Designing a minibinder against a bacterial antibiotic biosynthesis monooxygenase

The target is a bacterial antibiotic biosynthesis monooxygenase, possibly just one domain of it. All structures here are computed, as is every verdict on whether a change helps binding, harms it or leaves it alone.

Target sequence: MLLIFNIFELGVKEDEKNSYVAVGKNNITKSVFNDKGTLGMYLVQEKENPNMTYMFEIYEDDKSYQEHIKSEQYKEFLRQSSTILTNHKKKIQVMPEYM

Starting binder, 94 residues: MVKITSEDKKYTFEFEDGIKVHVDLDKKEVKLENVEKDETLLKKATSFMFATVFLAAYKNKMKIKEAHEEVEKIFKIIFGDDNLELLDGEIKVN

The two are predicted to dock like this:
């Protein structure tokens, strides 16, 4: 089992939070329902600084992650978010060892 | 790399730096070992994500509403004292 866990840090412009949530929700819903190996996606925010957000992503394997980044809904997410993010992104990839 | 052990609804995640995250879903508790640092987000997020995968894998015929409710419970258990909240999410169920 070679699960991929990604954590992205995404800053959002002050007046764009509602737009970002809508764009993020579209990416989440389509990716999990349409992409076989996208096992889960979660949009998280800080309570005291709600324009600081995170995306937690779970893929079955690296091939599934590569298929996600080629998907139409992911490309749409990138296009729509390009003007609403402050561009501070951090990607973390973890492969759990399971006994 | 993270070493994961599980027994029933209890999970232990052991990270290479020696930090351990213990999650007990029945007692709704999370405990951390060897953590004196504020850098726990990665460990807690990894534990959360793996716990949701266990939920999906071991709950035959779970309805999507039930899955969302359980994911929210797991999030609150792991991140309940943290400055984080879950806005939206989706999990693949069988």
């Amino acid at each position: 089992m070679l699960l991929i866990f990604n954590i992205f840090e995404l800053g959002v412009k002050e007046d764009e939070k509602n737009s970002y949530v809508a764009v993020g929700k579209n990416n989440i819903t389509k990716s999990v329902f349409n992409d076989k190996g996208t096992l889960g996606m979660y949009l998280v925010q800080e309570k005291e600084n709600p324009n600081m957000t995170y995306m937690f992503e779970i893929y079955e394997d690296d091939k599934s992650y590569q298929e996600h980044i080629k998907s139409e809904q992911y490309k749409e997410f990138l296009r729509q978010s390009s003007t609403i993010l402050t561009n501070h992104k951090k990607k973390i990839q973890v492969m759990p060892e399971y006994m | 790399m993270v070493k994961i052990t599980s027994e029933d609804k209890k999970y232990t995640f052991e990270f290479e730096d020696g930090i351990k995250v213990h999650v007990d879903l029945d007692k709704k508790e999370v405990k951390l070992e060897n953590v004196e640092k504020d850098e726990t987000l990665l460990k807690k997020a990894t534990s959360f994500m793996f716990a949701t995968v266990f939920l999906a894998a071991y709950k035959n015929k779970m309805k999507i509403k039930e899955a969302h409710e359980e994911v929210e419970k797991i999030f609150k258990i792991i991140f309940g004292d943290d400055n984080l909240e879950l806005l939206d999410g989706e999990i693949k169920v069988n």

The site is a largely hydrophobic sheet face, with an adjoining strand edge, helix and C-terminal tail. The binder's first helix lies across target Phe5, Ile7, Tyr42, Phe56 and Ile58. Its fifth strand pairs with the target's Met41–Gln45 strand, and its N-terminus meets target Pro96–Tyr98. Each mutant carries replacements in the binder and is compared with the working design, the best one up to that point.

Mutant 1 combines p.Leu86Thr, p.Leu87Ala and p.Lys92Arg. Leu86 rests on target Tyr42, Leu87 pairs with target Leu43, and Lys92 hydrogen-bonds to the target backbone at Val32, Asp35 and Leu39. The mutant is a far poorer predicted binder and is dropped. No reliable placement emerges. Shrinking both leucines may strip hydrophobic support from the strand, though the arginine could also contribute.

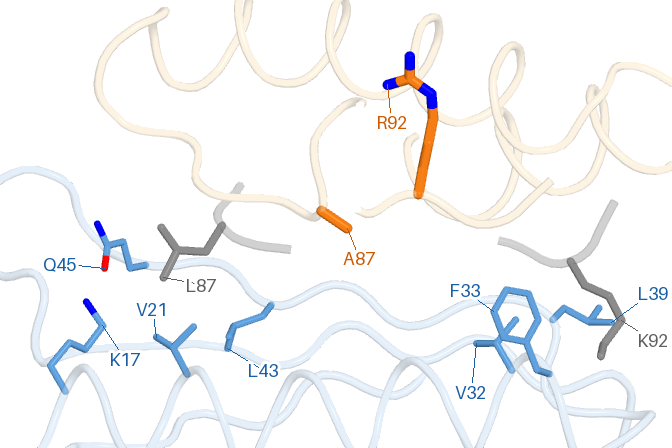
Binder p.Lys92Arg and p.Leu87Ala, overlaid on the earlier pose near target Val32, Leu39 and Leu43, with old side chains gray, new ones orange and target residues blue. Each close-up shows one of several predicted models, with close polar atoms joined by dashes; the discussion ignores those that don't recur across predictions.

Mutant 2 makes p.Leu86Ile alone, where leucine lies against target Tyr42. Predicted binding is essentially unchanged, so leucine stays. Isoleucine reaches the same ring, suggesting that either hydrophobic shape fits.

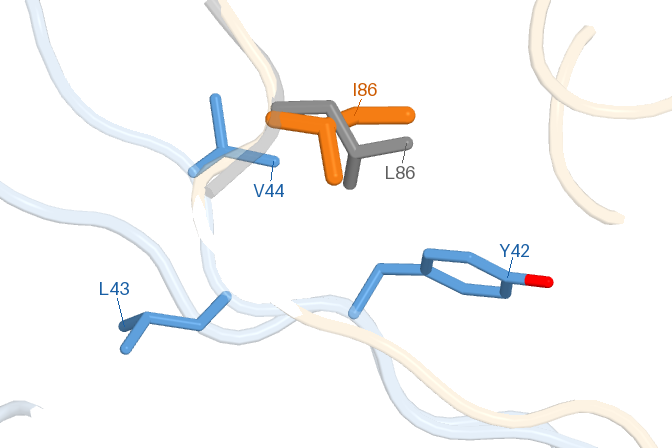
Binder p.Leu86Ile beside target Tyr42, Leu43 and Val44.

Mutant 3 carries p.Glu90Asn. The glutamate touches target Val32 and Phe33 and pairs through its backbone with target Met41. The modelled interaction holds steady, and the replacement is not kept. Asparagine loses Phe33 but retains the rest, so the backbone pairing probably matters more than the charge.

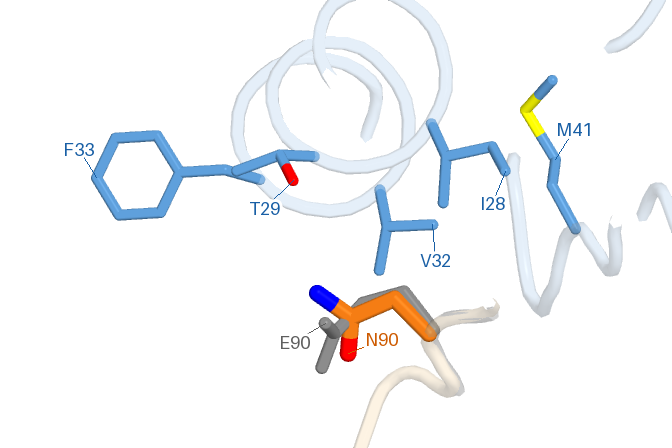
Binder p.Glu90Asn with target Val32, Phe33 and Met41.

Mutant 4 combines p.Val2Glu, p.Ile4Ala and p.Phe48Arg. Val2 contacts target Pro96 and Glu97, Ile4 meets target Tyr98, and Phe48 sits against target Tyr42 and Phe56. The modelled interface deteriorates sharply, and the mutant is discarded. The binder shifts, and the new residues only graze the target. Putting charges in place of hydrophobic contacts is a plausible cause, but no replacement is isolated.

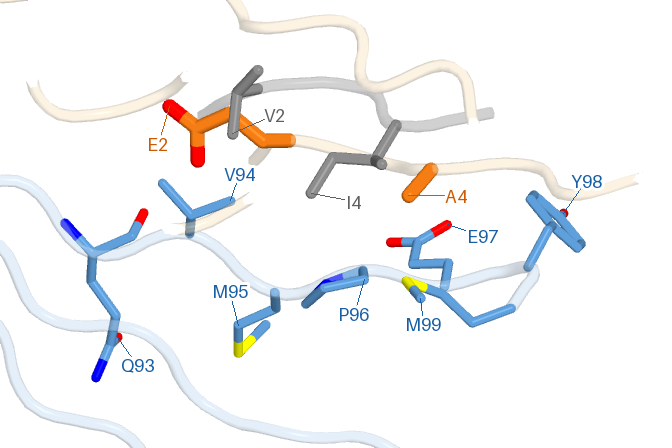
Binder p.Val2Glu and p.Ile4Ala near target Pro96, Glu97 and Tyr98, with the old binder overlaid on the new pose.

Mutant 5 makes p.Ile91Leu, at a strand position that only brushes target Val32, Leu39, Gly40 and Tyr42. Predicted binding is stronger, and this becomes the working design. Leucine is just as peripheral, but neighbouring Lys92 now also rests against target Val32. The different branching may let the strand's end settle more closely.

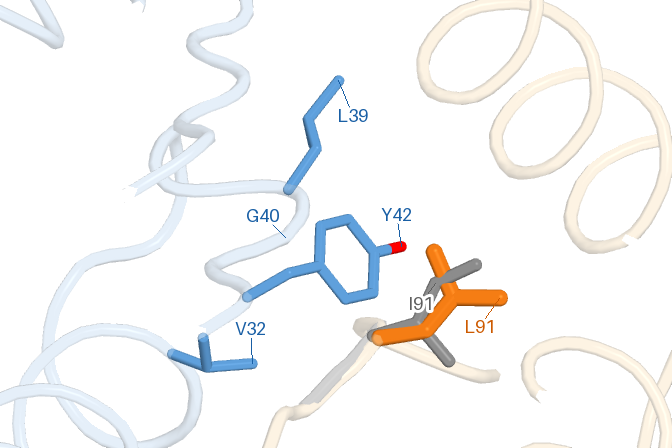
Binder p.Ile91Leu near target Val32, Leu39, Gly40 and Tyr42.

Mutant 6 combines p.Glu36Lys, p.Leu41Phe and p.Ile64Thr. Glu36 has no lasting target contact, Leu41 in the first helix touches target Tyr54, and Ile64 touches target Phe33. The modelled interface improves, and all three are carried forward. Phe41 spans target Ile7, Tyr54 and Phe56, while Lys36 and Thr64 make no regular contact. A larger ring filling this aromatic patch is the likeliest explanation, although it is not tested alone.

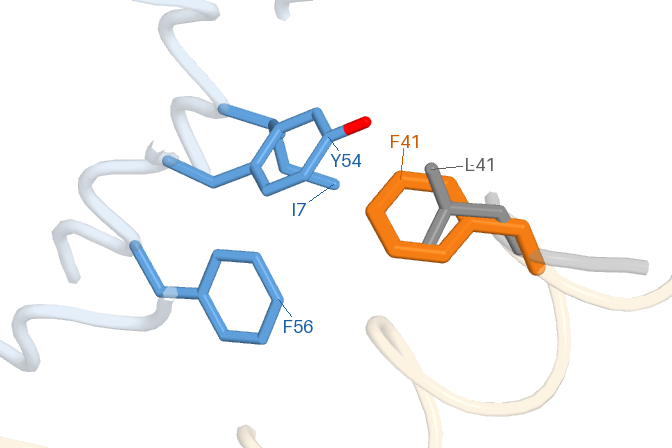
Binder p.Leu41Phe with target Ile7, Tyr54 and Phe56.

Mutant 7 carries p.Met1Arg, p.Leu91Val and p.Lys92Trp. Met1 lies against target Glu97, Leu91 remains peripheral, and Lys92 engages the target's Val32–Leu39 stretch. The predicted effect is negative, and none is kept. Arg1 forms a salt bridge with Glu97, and Val91 stays marginal. Trp92 keeps Leu39 but loses the hydrogen bonds to the Val32 and Asp35 backbone, and a salt bridge from binder Asp88 to target Lys25 disappears. Lysine's flexible amine may suit those backbone oxygens better than a rigid ring.

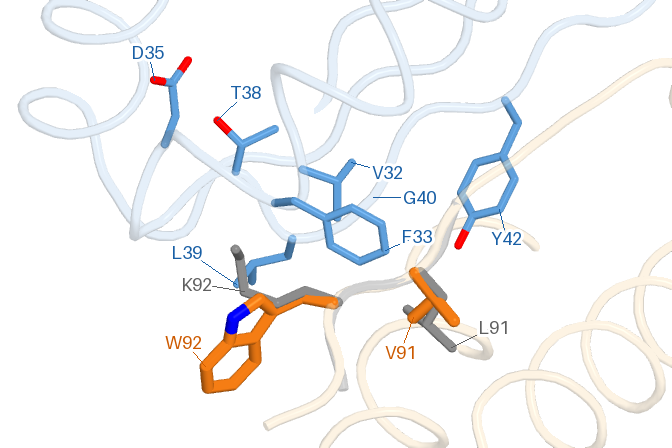
Binder p.Lys92Trp and p.Leu91Val near target Val32, Asp35 and Leu39.

Mutant 8 combines p.Ala45Gly, p.Met49Ile and p.Gly89Ala. Ala45 touches target Phe56, Met49 reaches target Phe5, Ile7, Phe56 and Ile58, and Gly89 skims target Tyr42. The modelled interaction gets much weaker, so the working design stands. Gly45 nearly loses Phe56, Ile49 misses Ile7, and Ala89 now meets Tyr42. Glycine may loosen the helix, and isoleucine lacks methionine's reach, but their shares cannot be separated.

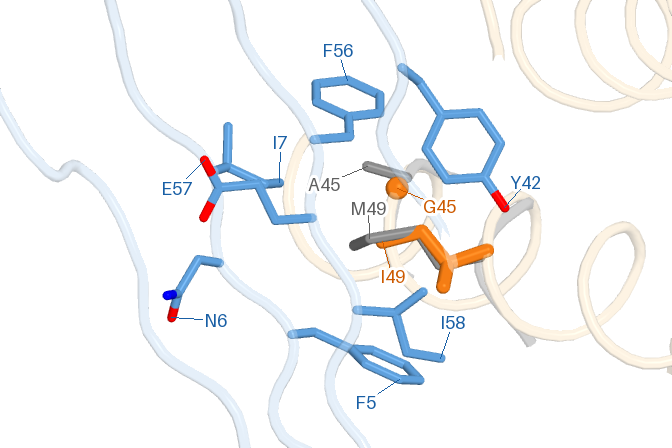
Binder p.Met49Ile and p.Ala45Gly with target Phe5, Ile7, Phe56 and Ile58.

Mutant 9 makes p.Ala45Asp, p.Phe75Tyr and p.Leu84Met. Ala45 faces target Phe56, Phe75 contacts target Val44, and Leu84 lies among target Val44, Glu46 and Tyr54. Predicted binding is far weaker, and the set is rejected. The complex has no dependable arrangement. Burying a carboxylate and a hydroxyl against nonpolar residues would be costly, which may explain this.

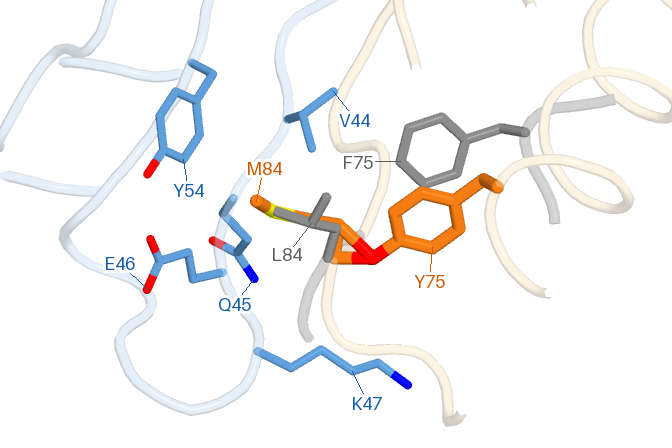
Binder p.Leu84Met and p.Phe75Tyr near target Val44, Glu46 and Tyr54.

Mutant 10 combines p.Leu84Phe, p.Leu87Tyr and p.Lys92Leu. Leu84 touches target Val44, Glu46 and Tyr54, Leu87 touches target Leu43 and Gln45, and Lys92 bonds to the target backbone. This is a much poorer predicted binder and is set aside. The pose moves: Phe84 loses Tyr54, Tyr87 reaches target Val21 and Lys25, and Leu92 meets target Thr29 and Phe33 without its hydrogen bonds. Extra bulk and the missing amine may together unseat the strand.

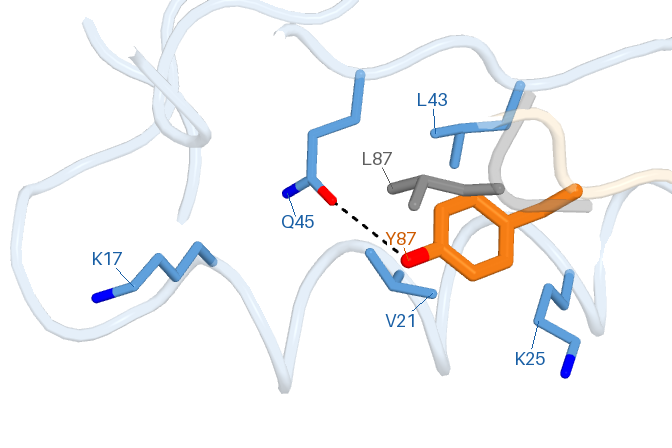
Binder p.Leu87Tyr with target Val21, Lys25, Leu43 and Gln45.

Mutant 11 carries p.Glu69Lys, at a second-helix position with no persistent target contact. The predicted effect is neutral, and glutamate stays. Lysine also finds no partner, which probably explains why the charge reversal is tolerated.

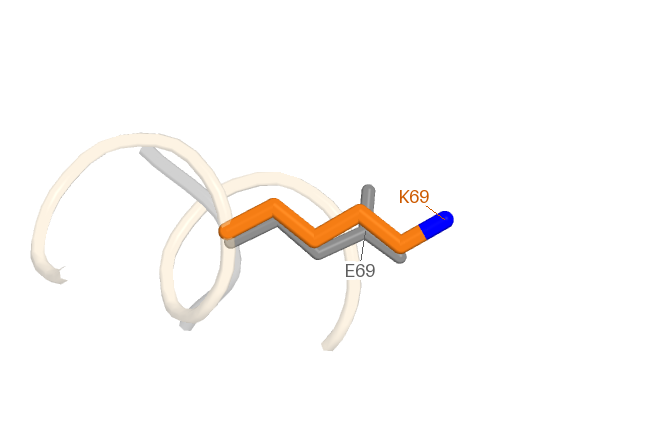
Binder p.Glu69Lys, with no target residue close enough to draw.

Mutant 12 makes p.Phe48Tyr, where phenylalanine nestles against target Tyr42 and Phe56. The modelled interface deteriorates severely, and phenylalanine is retained. Tyr48 holds no stable contact, binder Thr52 loses its hydrogen bond to target Tyr42, and binder Phe41 leaves target Tyr54. A single added hydroxyl is responsible, suggesting a snug, nonpolar space.

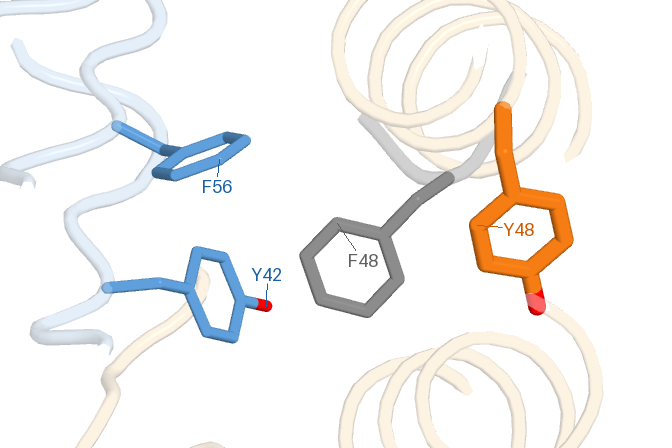
Binder p.Phe48Tyr with target Tyr42 and Phe56.

Mutant 13 combines p.Phe41Thr, p.Phe48Leu and p.Glu85Ser. Both phenylalanines contact target Phe56 and its aromatic neighbours, while Glu85 hydrogen-bonds to target Gln45 and touches target Lys47. The modelled interaction gets far weaker, and nothing is carried forward. No trustworthy pose is found. Removing both rings probably leaves the hydrophobic face underfilled, and the shorter serine may add to the loss.

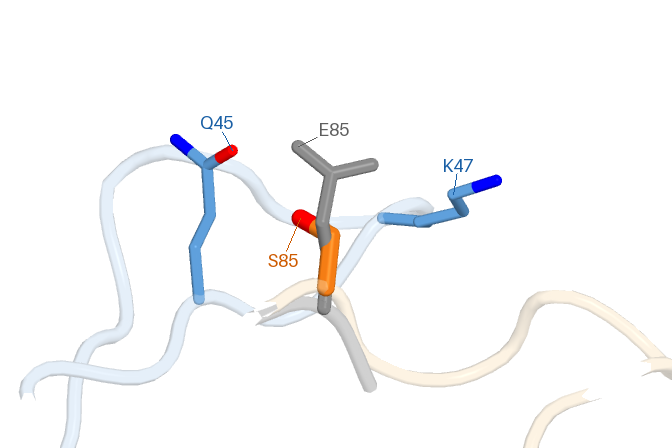
Binder p.Glu85Ser near target Gln45 and Lys47.

Mutant 14 carries p.Val71Ile, where the second helix touches target Tyr42. Predicted binding stays about level, and valine remains. Isoleucine keeps the contact, so there appears to be room for another methyl group. The salt bridge from binder Asp88 to target Lys25 vanishes, suggesting that it contributes little.

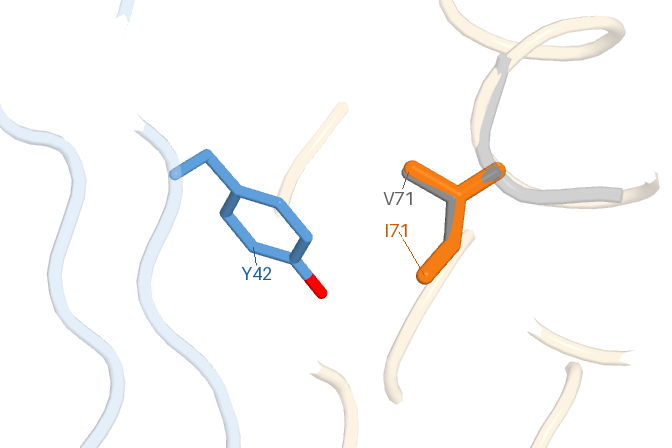
Binder p.Val71Ile beside target Tyr42.

Mutant 15 combines p.Asp17Asn, p.Ile19Ser and p.Thr40Ser, in a loop, the third strand and the first helix. None of the old residues contacts the target consistently. The mutant is a better predicted binder and becomes the working design. The new residues also stay clear of the target, so contacts do not explain the gain.

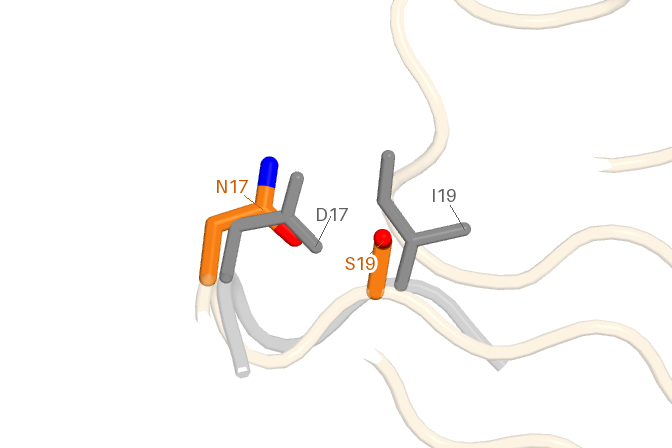
Binder p.Asp17Asn and p.Ile19Ser, with no target residue near enough to draw.

Mutant 16 makes p.Phe50Leu, p.Thr52Ile and p.Leu87Glu. Phe50 lies among target Leu3, Phe5, Pro96 and Tyr98, Thr52 hydrogen-bonds to target Tyr42, and Leu87 rests on target Leu43 and Gln45. The predicted effect is strongly negative, and the mutant is dropped. Its position on the target is uncertain. The smaller side chain at 50, the lost hydroxyl at 52 and the charge at 87 could each be responsible.

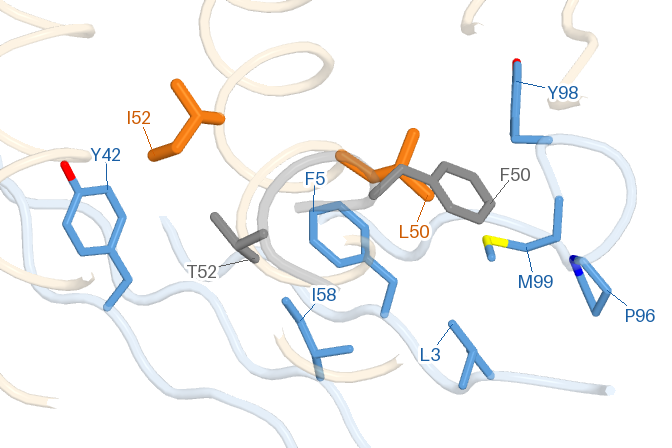
Binder p.Phe50Leu and p.Thr52Ile near target Leu3, Phe5, Tyr42 and Tyr98.

Mutant 17 combines p.Phe48Met, p.Asp88Glu and p.Glu90His. Phe48 contacts target Tyr42 and Phe56, Asp88 forms a salt bridge with target Lys25, and Glu90 touches target Val32 and Phe33. Predicted binding is much weaker, so the working design is unchanged. Met48 hardly reaches its aromatic partners, Glu88 loses the salt bridge, and His90 gains a hydrogen bond to target Thr29. Given mutant 12, the change at 48 is the leading suspect.

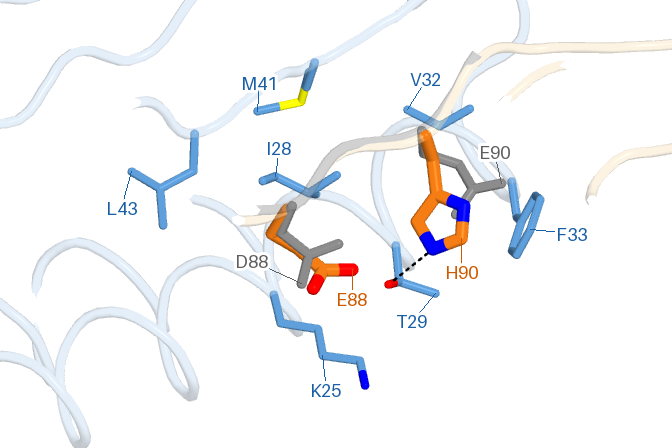
Binder p.Glu90His and p.Asp88Glu with target Lys25, Thr29, Val32 and Phe33.

Mutant 18 carries p.Met1Ala, where methionine lies along target Glu97. The modelled interaction gets markedly weaker, and methionine stays. Alanine scarcely reaches Glu97. A long side chain may help hold the target's tail, though this contact alone hardly explains so large a loss.

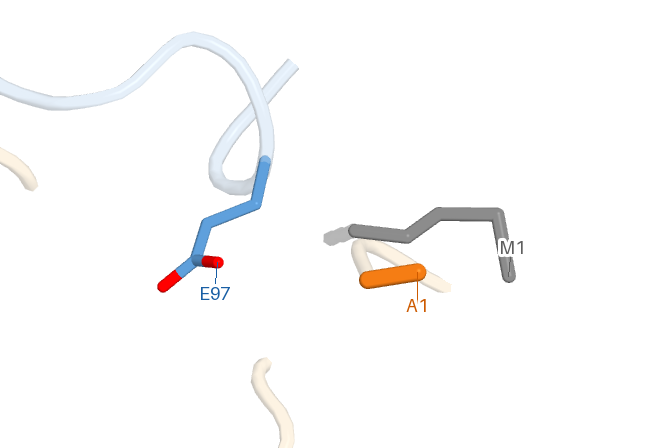
Binder p.Met1Ala near target Glu97, with the old binder overlaid on the new pose.

The best design overall is mutant 15, a far better predicted binder than the start, with a confidently modelled interface. It carries p.Asp17Asn, p.Ile19Ser, p.Glu36Lys, p.Thr40Ser, p.Leu41Phe, p.Ile64Thr and p.Ile91Leu.

Final sequence: MVKITSEDKKYTFEFENGSKVHVDLDKKEVKLENVKKDESFLKKATSFMFATVFLAAYKNKMKTKEAHEEVEKIFKIIFGDDNLELLDGELKVN

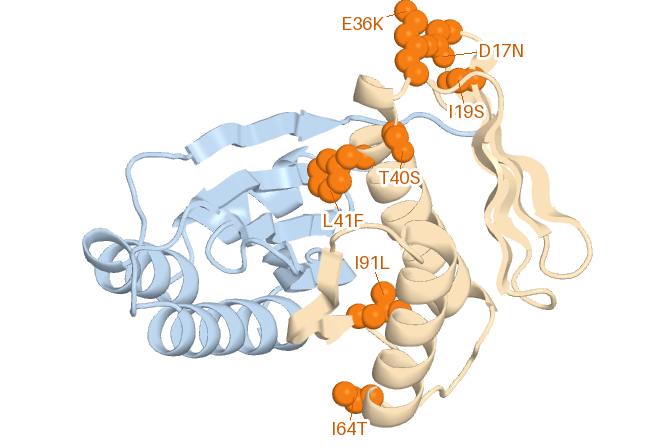
The final complex, with the target pale blue, the binder pale orange and side chains that differ from the start as orange spheres.

For this target, the predictions favor a hydrophobic helix fitted closely to the sheet face. The clearest requirement is binder Phe48 against target Tyr42 and Phe56. Combined replacements also point to phenylalanine at binder positions 41 and 50, small Ala45, flexible Met49 and the hydroxyl of Thr52.

Along the target's strand edge, the predictions favor intact backbone pairing, leucines at binder positions 84, 87 and 91, and Lys92 donating hydrogen bonds to the target backbone. At the tail, they favor a long residue such as Met1 beside target Glu97. Binder positions 69, 71, 86 and 90 allow some variation. The changes to avoid are added charges or hydroxyls on the hydrophobic face, shortened side chains at these main contacts, and bulky rings that may displace the paired strand.